Sequence edits in a minibinder designed against NusB

The target was the transcription antitermination protein NusB from Piscirickettsiaceae.

Target sequence: MNLSDFKPGEGTEVPEEEKSVSVRTQTRRVALQALYQWQVNHSETVDIIKQFSEEGRLVDTDVALFQEIVNEVANHAADLDELYAPFLDRAVARIDPVEKNIMRMGVFELQNKLEIPYRVVINESVELAKRFGAEDSHKYINGILDKAAEGLRSLEKTQTD

Starting binder: MSEEELKKLAIAALRFYTWLVKTGSTDDKLWIELMKVLEFIIKKTKDKQLKKEAERILKNSKKALEEIKAKAAQ

The two are predicted to dock like this:
Amino acid sequence: MNLSDFKPGEGTEVPEEEKSVSVRTQTRRVALQALYQWQVNHSETVDIIKQFSEEGRLVDTDVALFQEIVNEVANHAADLDELYAPFLDRAVARIDPVEKNIMRMGVFELQNKLEIPYRVVINESVELAKRFGAEDSHKYINGILDKAAEGLRSLEKTQTD
Amino acid sequence: MSEEELKKLAIAALRFYTWLVKTGSTDDKLWIELMKVLEFIIKKTKDKQLKKEAERILKNSKKALEEIKAKAAQ
């Protein structure tokens, strides 16, 4: 197949048709809770994932995505912090753990989930901040992730011309 | 091929990659063709940003192909 002639049947660009919380959104909510426990309790992610599964907290989630987010963010937290830190108005150490993990999850997906539109990643991160973060932190996170996306998703931004 | 043409090809590759993921494609041939195009772009482009982004798509594509082959062996 000649890729330059490929015209994807992108009629499948139907947004999530679910009228309630999507599986993806629920997965990210539960992953943030797991990452908070990891950071506060210094627990192994393997044990946290097992606990969440046994407690039935992974029902209605994409379990493979949950495990990937939790493991990748925990194992690469410092590297992920470097992706958003240049856009902060303060040192990473002064960012509250909840907002820090939201931004880590966001840049992880911007970097690695290239099939997911960057605006979706940012909107989901903002929704996490509205639900779990400090008052108005969602505006701060939106601005930071938008700037991070300029570098992480420049090719995607070009295709919207 | 010009840098502008290489960028357009990379956009097409990203769209094809996205379609393969969304449809859950297990067709090795399609993934291999995508990787050949990405390798060509990476080799030819002088744009460091384009090279980096193409390399990420290629890395994800290699992982996808490996997972397909691993599941087929079960």
């Amino acid at each position: 197949m000649n890729l330059s002639d490929f015209k994807p049947g992108e009629g499948t660009e139907v947004p999530e048709e679910e009228k309630s919380v999507s599986v993806r959104t629920q997965t990210r909510r539960v992953a943030l809770q797991a990452l908070y426990q990891w950071q506060v309790n210094h627990s192994e992610t393997v044990d946290i994932i097992k606990q969440f599964s046994e407690e039935g907290r992974l029902v209605d989630t994409d379990v493979a995505l949950f495990q990937e987010i939790v493991n990748e963010v925990a194992n690469h937290a410092a590297d992920l912090d470097e992706l958003y830190a240049p856009f902060l108005d303060r040192a990473v150490a002064r960012i509250d753990p909840v907002e820090k993990n939201i931004m880590r999850m966001g840049v992880f997906e911007l970097q690695n989930k290239l099939e997911i539109p960057y605006r979706v990643v940012i909107n989901e991160s903002v929704e996490l901040a509205k639900r779990f973060g400090a008052e108005d932190s969602h505006k701060y996170i939106n601005g930071i992730l938008d700037k991070a996306a300029e570098g992480l998703r420049s090719l995607e931004k070009t295709q919207t011309d | 091929m010009s840098e502008e043409e290489l960028k357009k090809l990379a956009i097409a590759a990203l769209r094809f990659y996205t379609w393969l993921v969304k449809t859950g494609s297990t067709d090795d041939k399609l993934w291999i063709e995508l990787m050949k195009v990405l390798e060509f772009i990476i080799k030819k482009t002088k744009d460091k940003q384009l090279k980096k982004e193409a390399e990420r798509i290629l890395k994800n594509s290699k992982k996808a192909l490996e997972e397909i082959k691993a599941k087929a062996a079960q």

All structures were modelled rather than measured, so every effect on binding is a prediction.

Trial 1. With histidine in place of Arg15 and isoleucine in place of Tyr17, predicted binding was greatly weakened relative to the reference (the best design so far, here the starting binder). In the binder's first helix, Arg15 had hydrogen-bonded to target Gln159, while Tyr17 lay against target Leu114 and Glu115 and hydrogen-bonded to the latter. The shorter replacements may have lacked the reach, but the variant could not be placed reliably on the target.

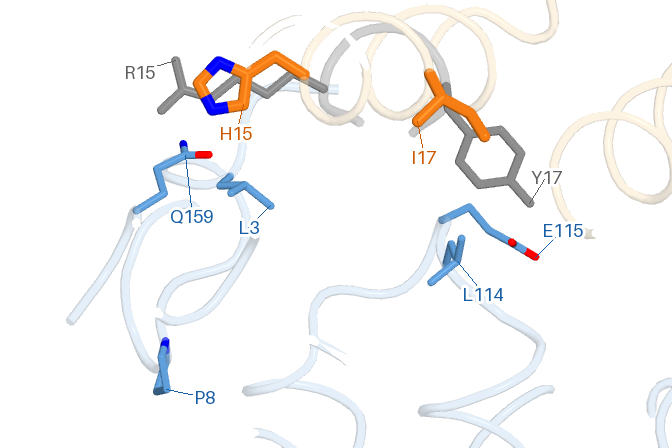
Histidine in place of Arg15 and isoleucine in place of Tyr17, near target Leu114, Glu115 and Gln159, with old side chains gray, new ones orange and target residues blue. Only one of the repeated predictions is pictured each time, with dashes for its possible hydrogen bonds; the description keeps to bonds found in a majority of the models.

Trial 2. Phenylalanine in place of Val37 and glutamate in place of Gln49 were predicted to render the binder far less potent than the reference. Val37, in the second helix, had no lasting target contact. Gln49, in the third, had hydrogen-bonded to target Ser154 and the backbone of Gly151. Glutamate lacks the amide's ability to donate such bonds, though the bulky phenylalanine could also have contributed. No dependable binding mode emerged.

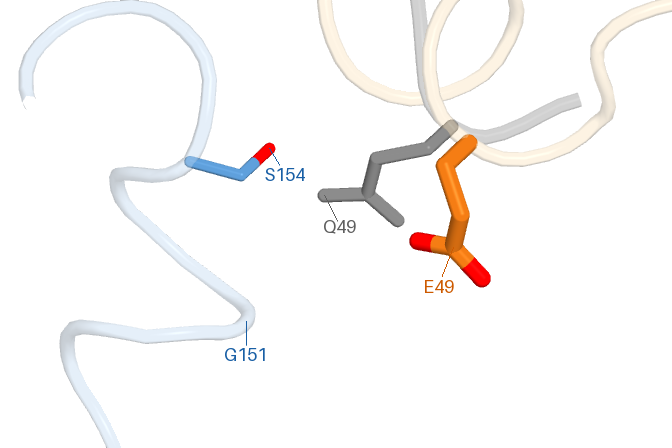
Glutamate in place of Gln49, beside target Gly151 and Ser154.

Trial 3. As a result of glutamate in place of Lys8, computed affinity was essentially neither gained nor lost. Neither side chain engaged the target steadily from this first-helix position, which probably explains why reversing the charge mattered so little. The reference was kept.

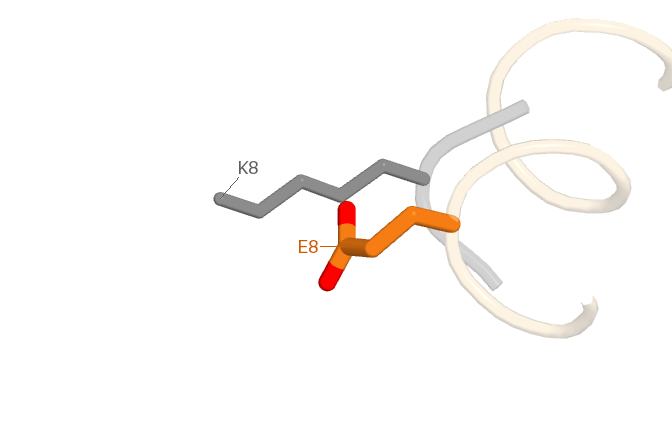
Glutamate in place of Lys8, with no target residue close enough to be drawn.

Trial 4. For methionine in place of Lys7, lysine in place of Leu9 and valine in place of Lys22, the prediction was much weaker binding. Along the first helix, Lys7 had rested on target Thr158, Lys22 had only grazed target Glu115, and Leu9 had no regular partner on the target. The variant's placement was uncertain, and these modest contacts did not reveal which edit was responsible.

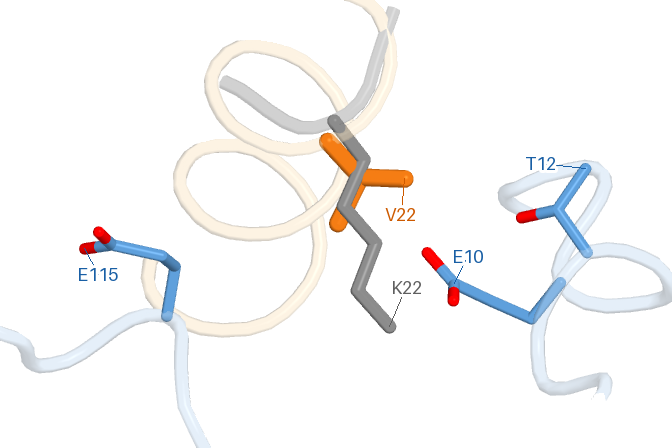
Valine in place of Lys22, laid onto the reference pose near target Glu10, Thr12 and Glu115.

Trial 5. Asparagine in place of Arg15 and valine in place of Asn60 were expected to make the binder more potent. Asn15 preserved the hydrogen bond to target Gln159, so arginine's length and charge were unnecessary for that contact. In the third helix, Val60 exchanged a hydrogen bond to the backbone of target Asn112 for packing against that residue. The binder's Lys63 gained a salt bridge with target Glu68, while its Glu53 lost hydrogen bonds to target Ser154. Both edits entered the reference, their contributions unresolved.

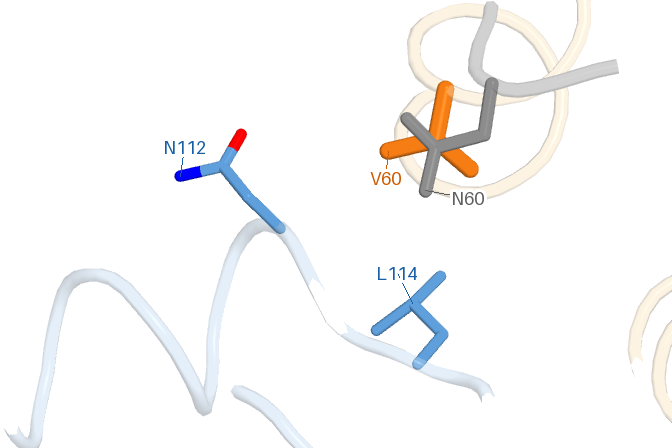
Valine in place of Asn60, beside target Asn112 and Leu114.

Trial 6. As a result of methionine in place of Glu53 and arginine in place of Val60, much of the predicted affinity was lost. Glu53, in the third helix, had lain against target Leu155 and hydrogen-bonded to its backbone. Methionine removed that polar group, and arginine brought a long, charged chain to where valine had met target Asn112. Either could explain the absence of a well-defined complex.

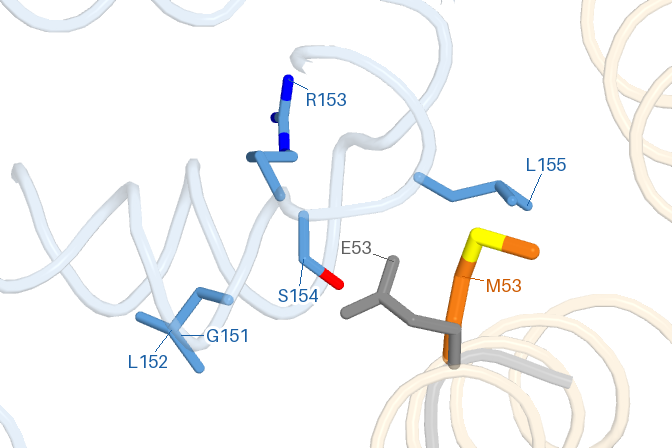
Methionine in place of Glu53, laid onto the reference pose beside target residues Gly151 to Leu155.

Trial 7. With leucine in place of Gln49, glutamine in place of Leu50 and serine in place of Arg56, modelled binding was severely weakened, and no reliable pose was found. Gln49 and Arg56 had both hydrogen-bonded to the backbone of target Gly151, and Arg56 had also leaned on target Gln111 and Leu152. Leucine's side chain cannot form such bonds, and serine was probably too short. Leu50, which merely brushed target Leu155, might have mattered for the binder's own fold.

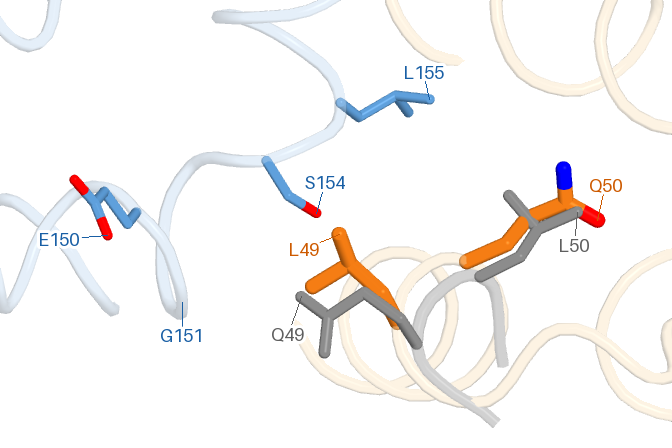
Leucine in place of Gln49 and glutamine in place of Leu50, laid onto the reference pose near target Gly151, Ser154 and Leu155.

Trial 8. Leucine in place of Ile57 was predicted to leave the binder about as potent as the reference. Both isomers packed against target Leu114 from the third helix, suggesting that hydrophobic bulk counted for more than the position of the branch. Isoleucine was retained.

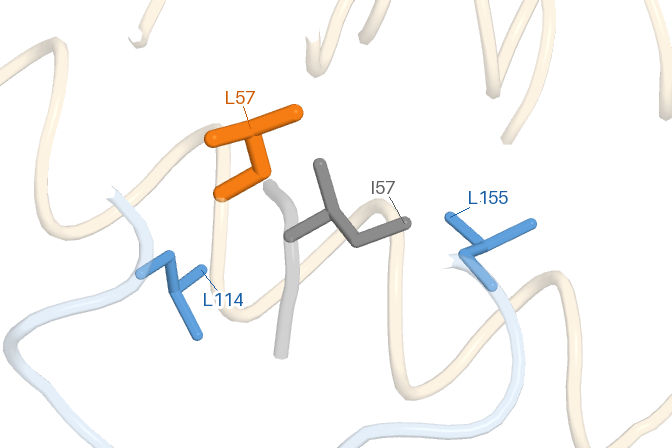
Leucine in place of Ile57, near target Leu114 and Leu155.

Trial 9. As a result of threonine in place of Val21, computed affinity fell steeply. This first-helix position sat against target Glu115 before and after the edit, and the binder's Glu53 even regained hydrogen bonds to target Ser154, so the contacts did not explain the loss. Since the two side chains are similar in shape, exchanging a methyl for a hydroxyl may have been costly in a partly buried spot.

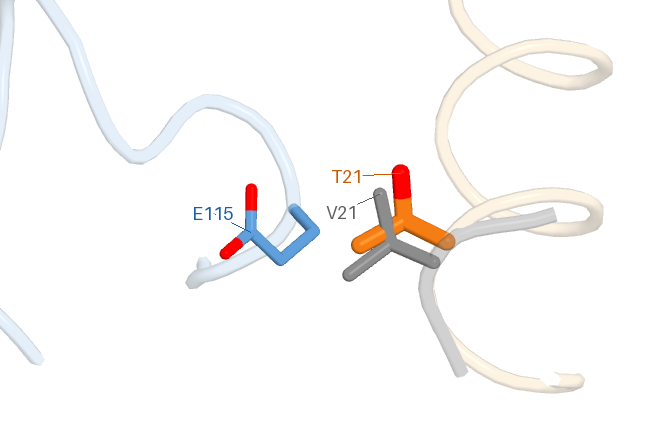
Threonine in place of Val21, beside target Glu115.

Trial 10. For aspartate in place of Glu53, glutamine in place of Arg56 and phenylalanine in place of Lys63, predicted binding was about unchanged. Gln56 hydrogen-bonded to the target backbone at Leu110, Gln111 and Leu152 and touched Leu114. Asp53 stayed against target Leu155 without the backbone bond, and Phe63 gave up the salt bridge to target Glu68. Gains and losses may have cancelled, and none of the edits was adopted here.

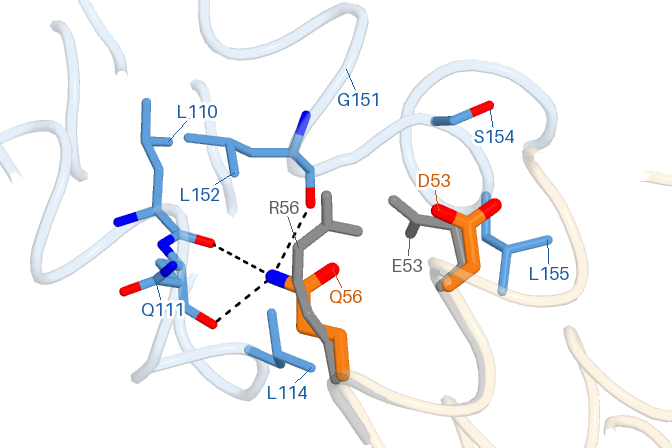
Glutamine in place of Arg56 and aspartate in place of Glu53, near target Leu110, Gln111, Leu114, Leu152 and Leu155.

Trial 11. Leucine in place of Glu53 was expected to render the binder far less potent, and no trustworthy complex was obtained. Although glutamate had lain against the hydrophobic Leu155 of the target, it had also faced polar backbone groups there. Together with the methionine and aspartate variants, this suggested a preference for a polar, perhaps specifically acidic, side chain.

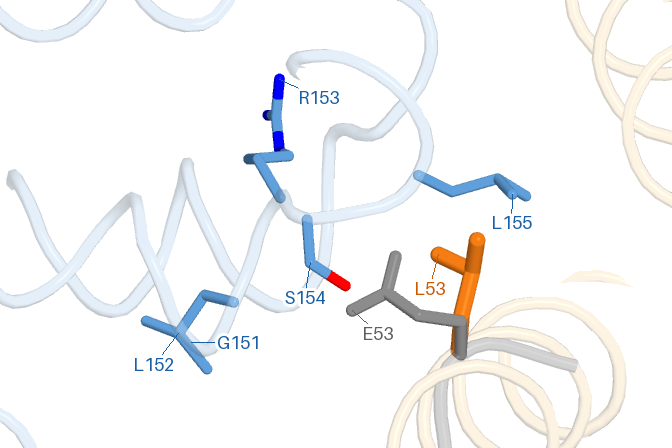
Leucine in place of Glu53, laid onto the reference pose beside target residues Gly151 to Leu155.

Trial 12. As a result of threonine in place of Tyr17, a large part of the modelled affinity was lost. Tyrosine's packing against target Leu114 and Glu115 disappeared, as did its hydrogen bond, and threonine made no stable contact. The binder's Glu67 also came close to the like-charged Glu68 of the target. As with isoleucine earlier, a short, branched side chain appeared unable to replace the ring.

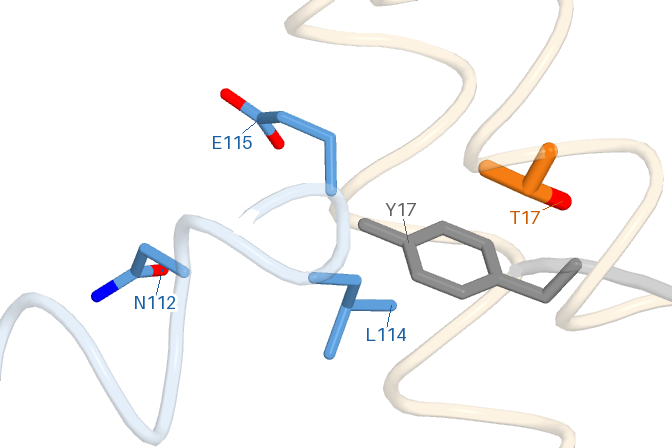
Threonine in place of Tyr17, near target Asn112, Leu114 and Glu115.

Trial 13. With leucine in place of Ile11, glutamate in place of Gln49 and leucine in place of Lys63, predicted binding was greatly weakened, and the binder's position became uncertain. Ile11 had lain against target Leu155 and Gln159, Gln49 had bonded to target Gly151 and Ser154, and Lys63 had paired with target Glu68. Every variant replacing Gln49 had now fared badly, which hinted at a role for its amide, although it was never edited alone.

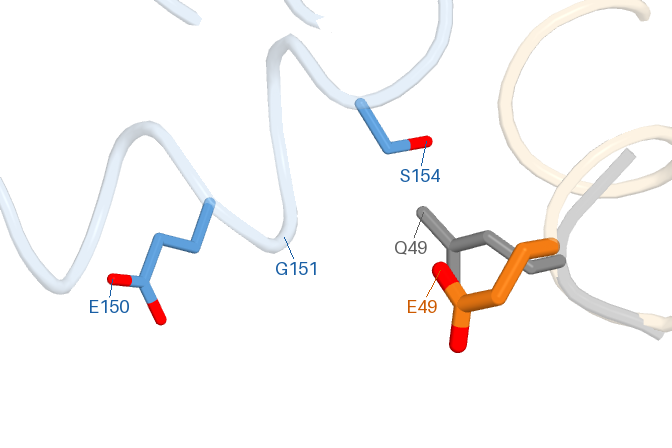
Glutamate in place of Gln49, laid onto the reference pose near target Glu150, Gly151 and Ser154.

Trial 14. Glutamine in place of Arg56 was predicted to make the binder more potent. Where arginine had bonded to the backbone of target Gly151, glutamine bonded to target Asn112 and the backbone of Gln111. The binder's Glu53 also recovered its hydrogen bonds to target Ser154. A shorter, neutral amide, able both to donate and to accept, seemed better suited to these helix ends, and the edit joined the reference.

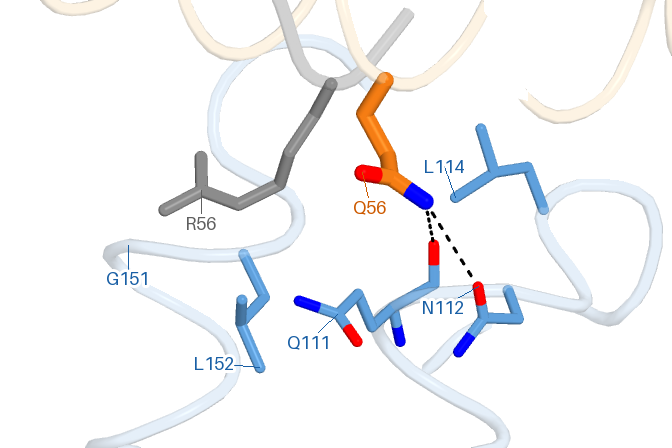
Glutamine in place of Arg56, near target Gln111, Asn112, Leu114, Gly151 and Leu152.

Trial 15. As a result of alanine in place of Glu33, computed affinity was gained, and the edit was carried forward. Neither residue held a steady target contact from the second helix, so the interface offered no explanation. Alanine's strong helical propensity, or the removal of a charge, may have helped indirectly.

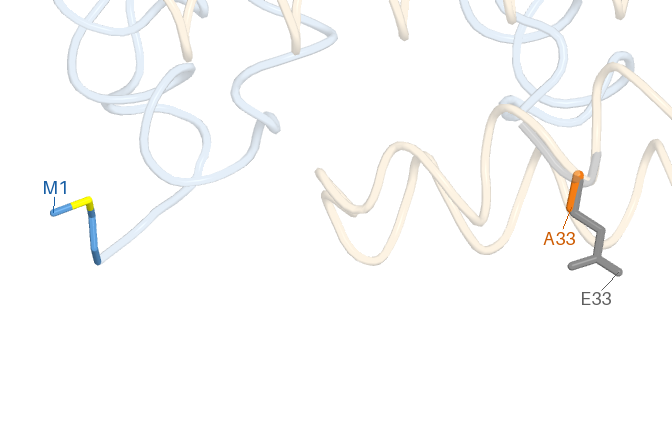
Alanine in place of Glu33, with target Met1 drawn.

Trial 16. For aspartate in place of Glu53, the prediction was roughly unchanged binding. Glutamate had hydrogen-bonded to the target backbone from Arg153 to Leu155 and to the Ser154 side chain, whereas aspartate kept only the packing against Leu155. The binder's Gln56 gained contacts with target Leu110 and Leu114, perhaps compensating. Those glutamate bonds therefore appeared dispensable, but the reference stayed as it was.

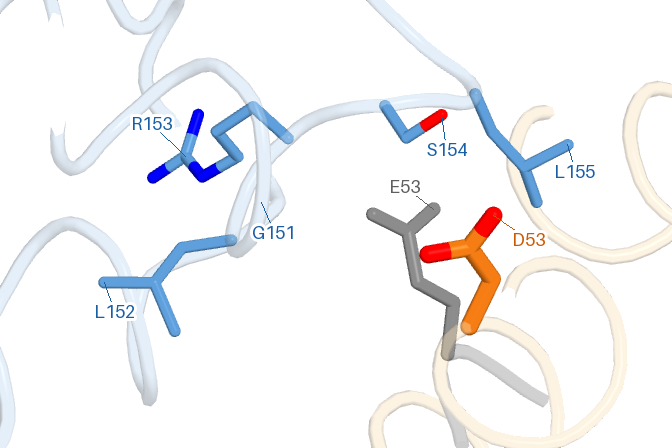
Aspartate in place of Glu53, beside target residues Gly151 to Leu155.

Trial 17. Isoleucine in place of Thr18, aspartate in place of Glu53 and arginine in place of Lys59 were expected to render the binder more potent. Ile18 kept threonine's contact with target Glu115 through a larger, nonpolar side chain, although the binder's Tyr17 lost its hydrogen bond to that residue. Asp53 again only rested on target Leu155, and Arg59 skimmed target Gln111 and Asn112, where lysine had no steady contact. Because aspartate alone had been neutral, the gain probably involved one or both of the other edits. All three were kept.

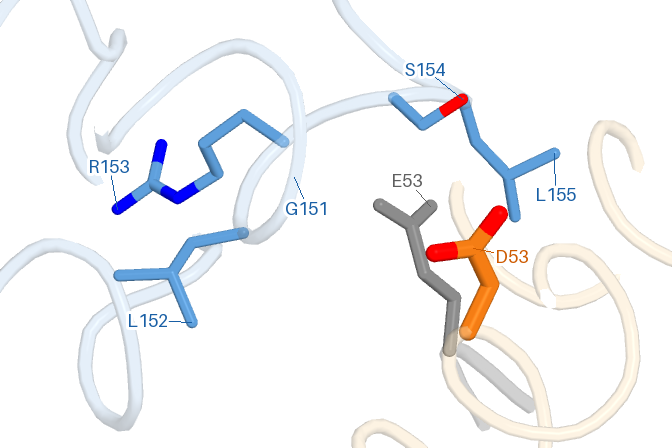
Aspartate in place of Glu53, with target Gly151, Leu152, Arg153, Ser154 and Leu155.

That variant was the best overall, with a confidently modelled interface and far stronger predicted binding than the start. It carried Asn15, Ile18, Ala33, Asp53, Gln56, Arg59 and Val60.

Final binder: MSEEELKKLAIAALNFYIWLVKTGSTDDKLWIALMKVLEFIIKKTKDKQLKKDAEQILRVSKKALEEIKAKAAQ

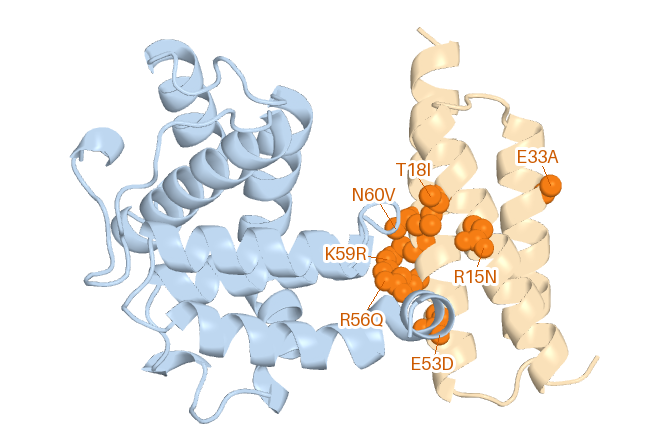
The final complex, with the target pale blue, the binder pale orange and the side chains that differ from the start as orange spheres.

The predictions favored a binder whose first and third helices covered two target patches, one around Leu114 and Glu115 and the other around Leu155. At the former, they favored tyrosine at binder position 17, valine at 21, and isoleucine or leucine at 57, with Ile18 and Val60 arriving in successful combinations. The binder's Leu14 bridged the patches, and its Lys7, Ala10 and Ile11 lined the target helix from Leu155 to Gln159.

Among polar binder residues, the predictions favored glutamine at 56 to meet the target backbone, glutamate or aspartate at 53 and, less certainly, glutamine at 49. The binder's Asn15 and Lys63 supplied partners for target Gln159 and Glu68. The predictions argued against a short side chain at binder position 17, threonine at 21 and a hydrophobic residue at 53, and the replacement of Gln49 warranted caution.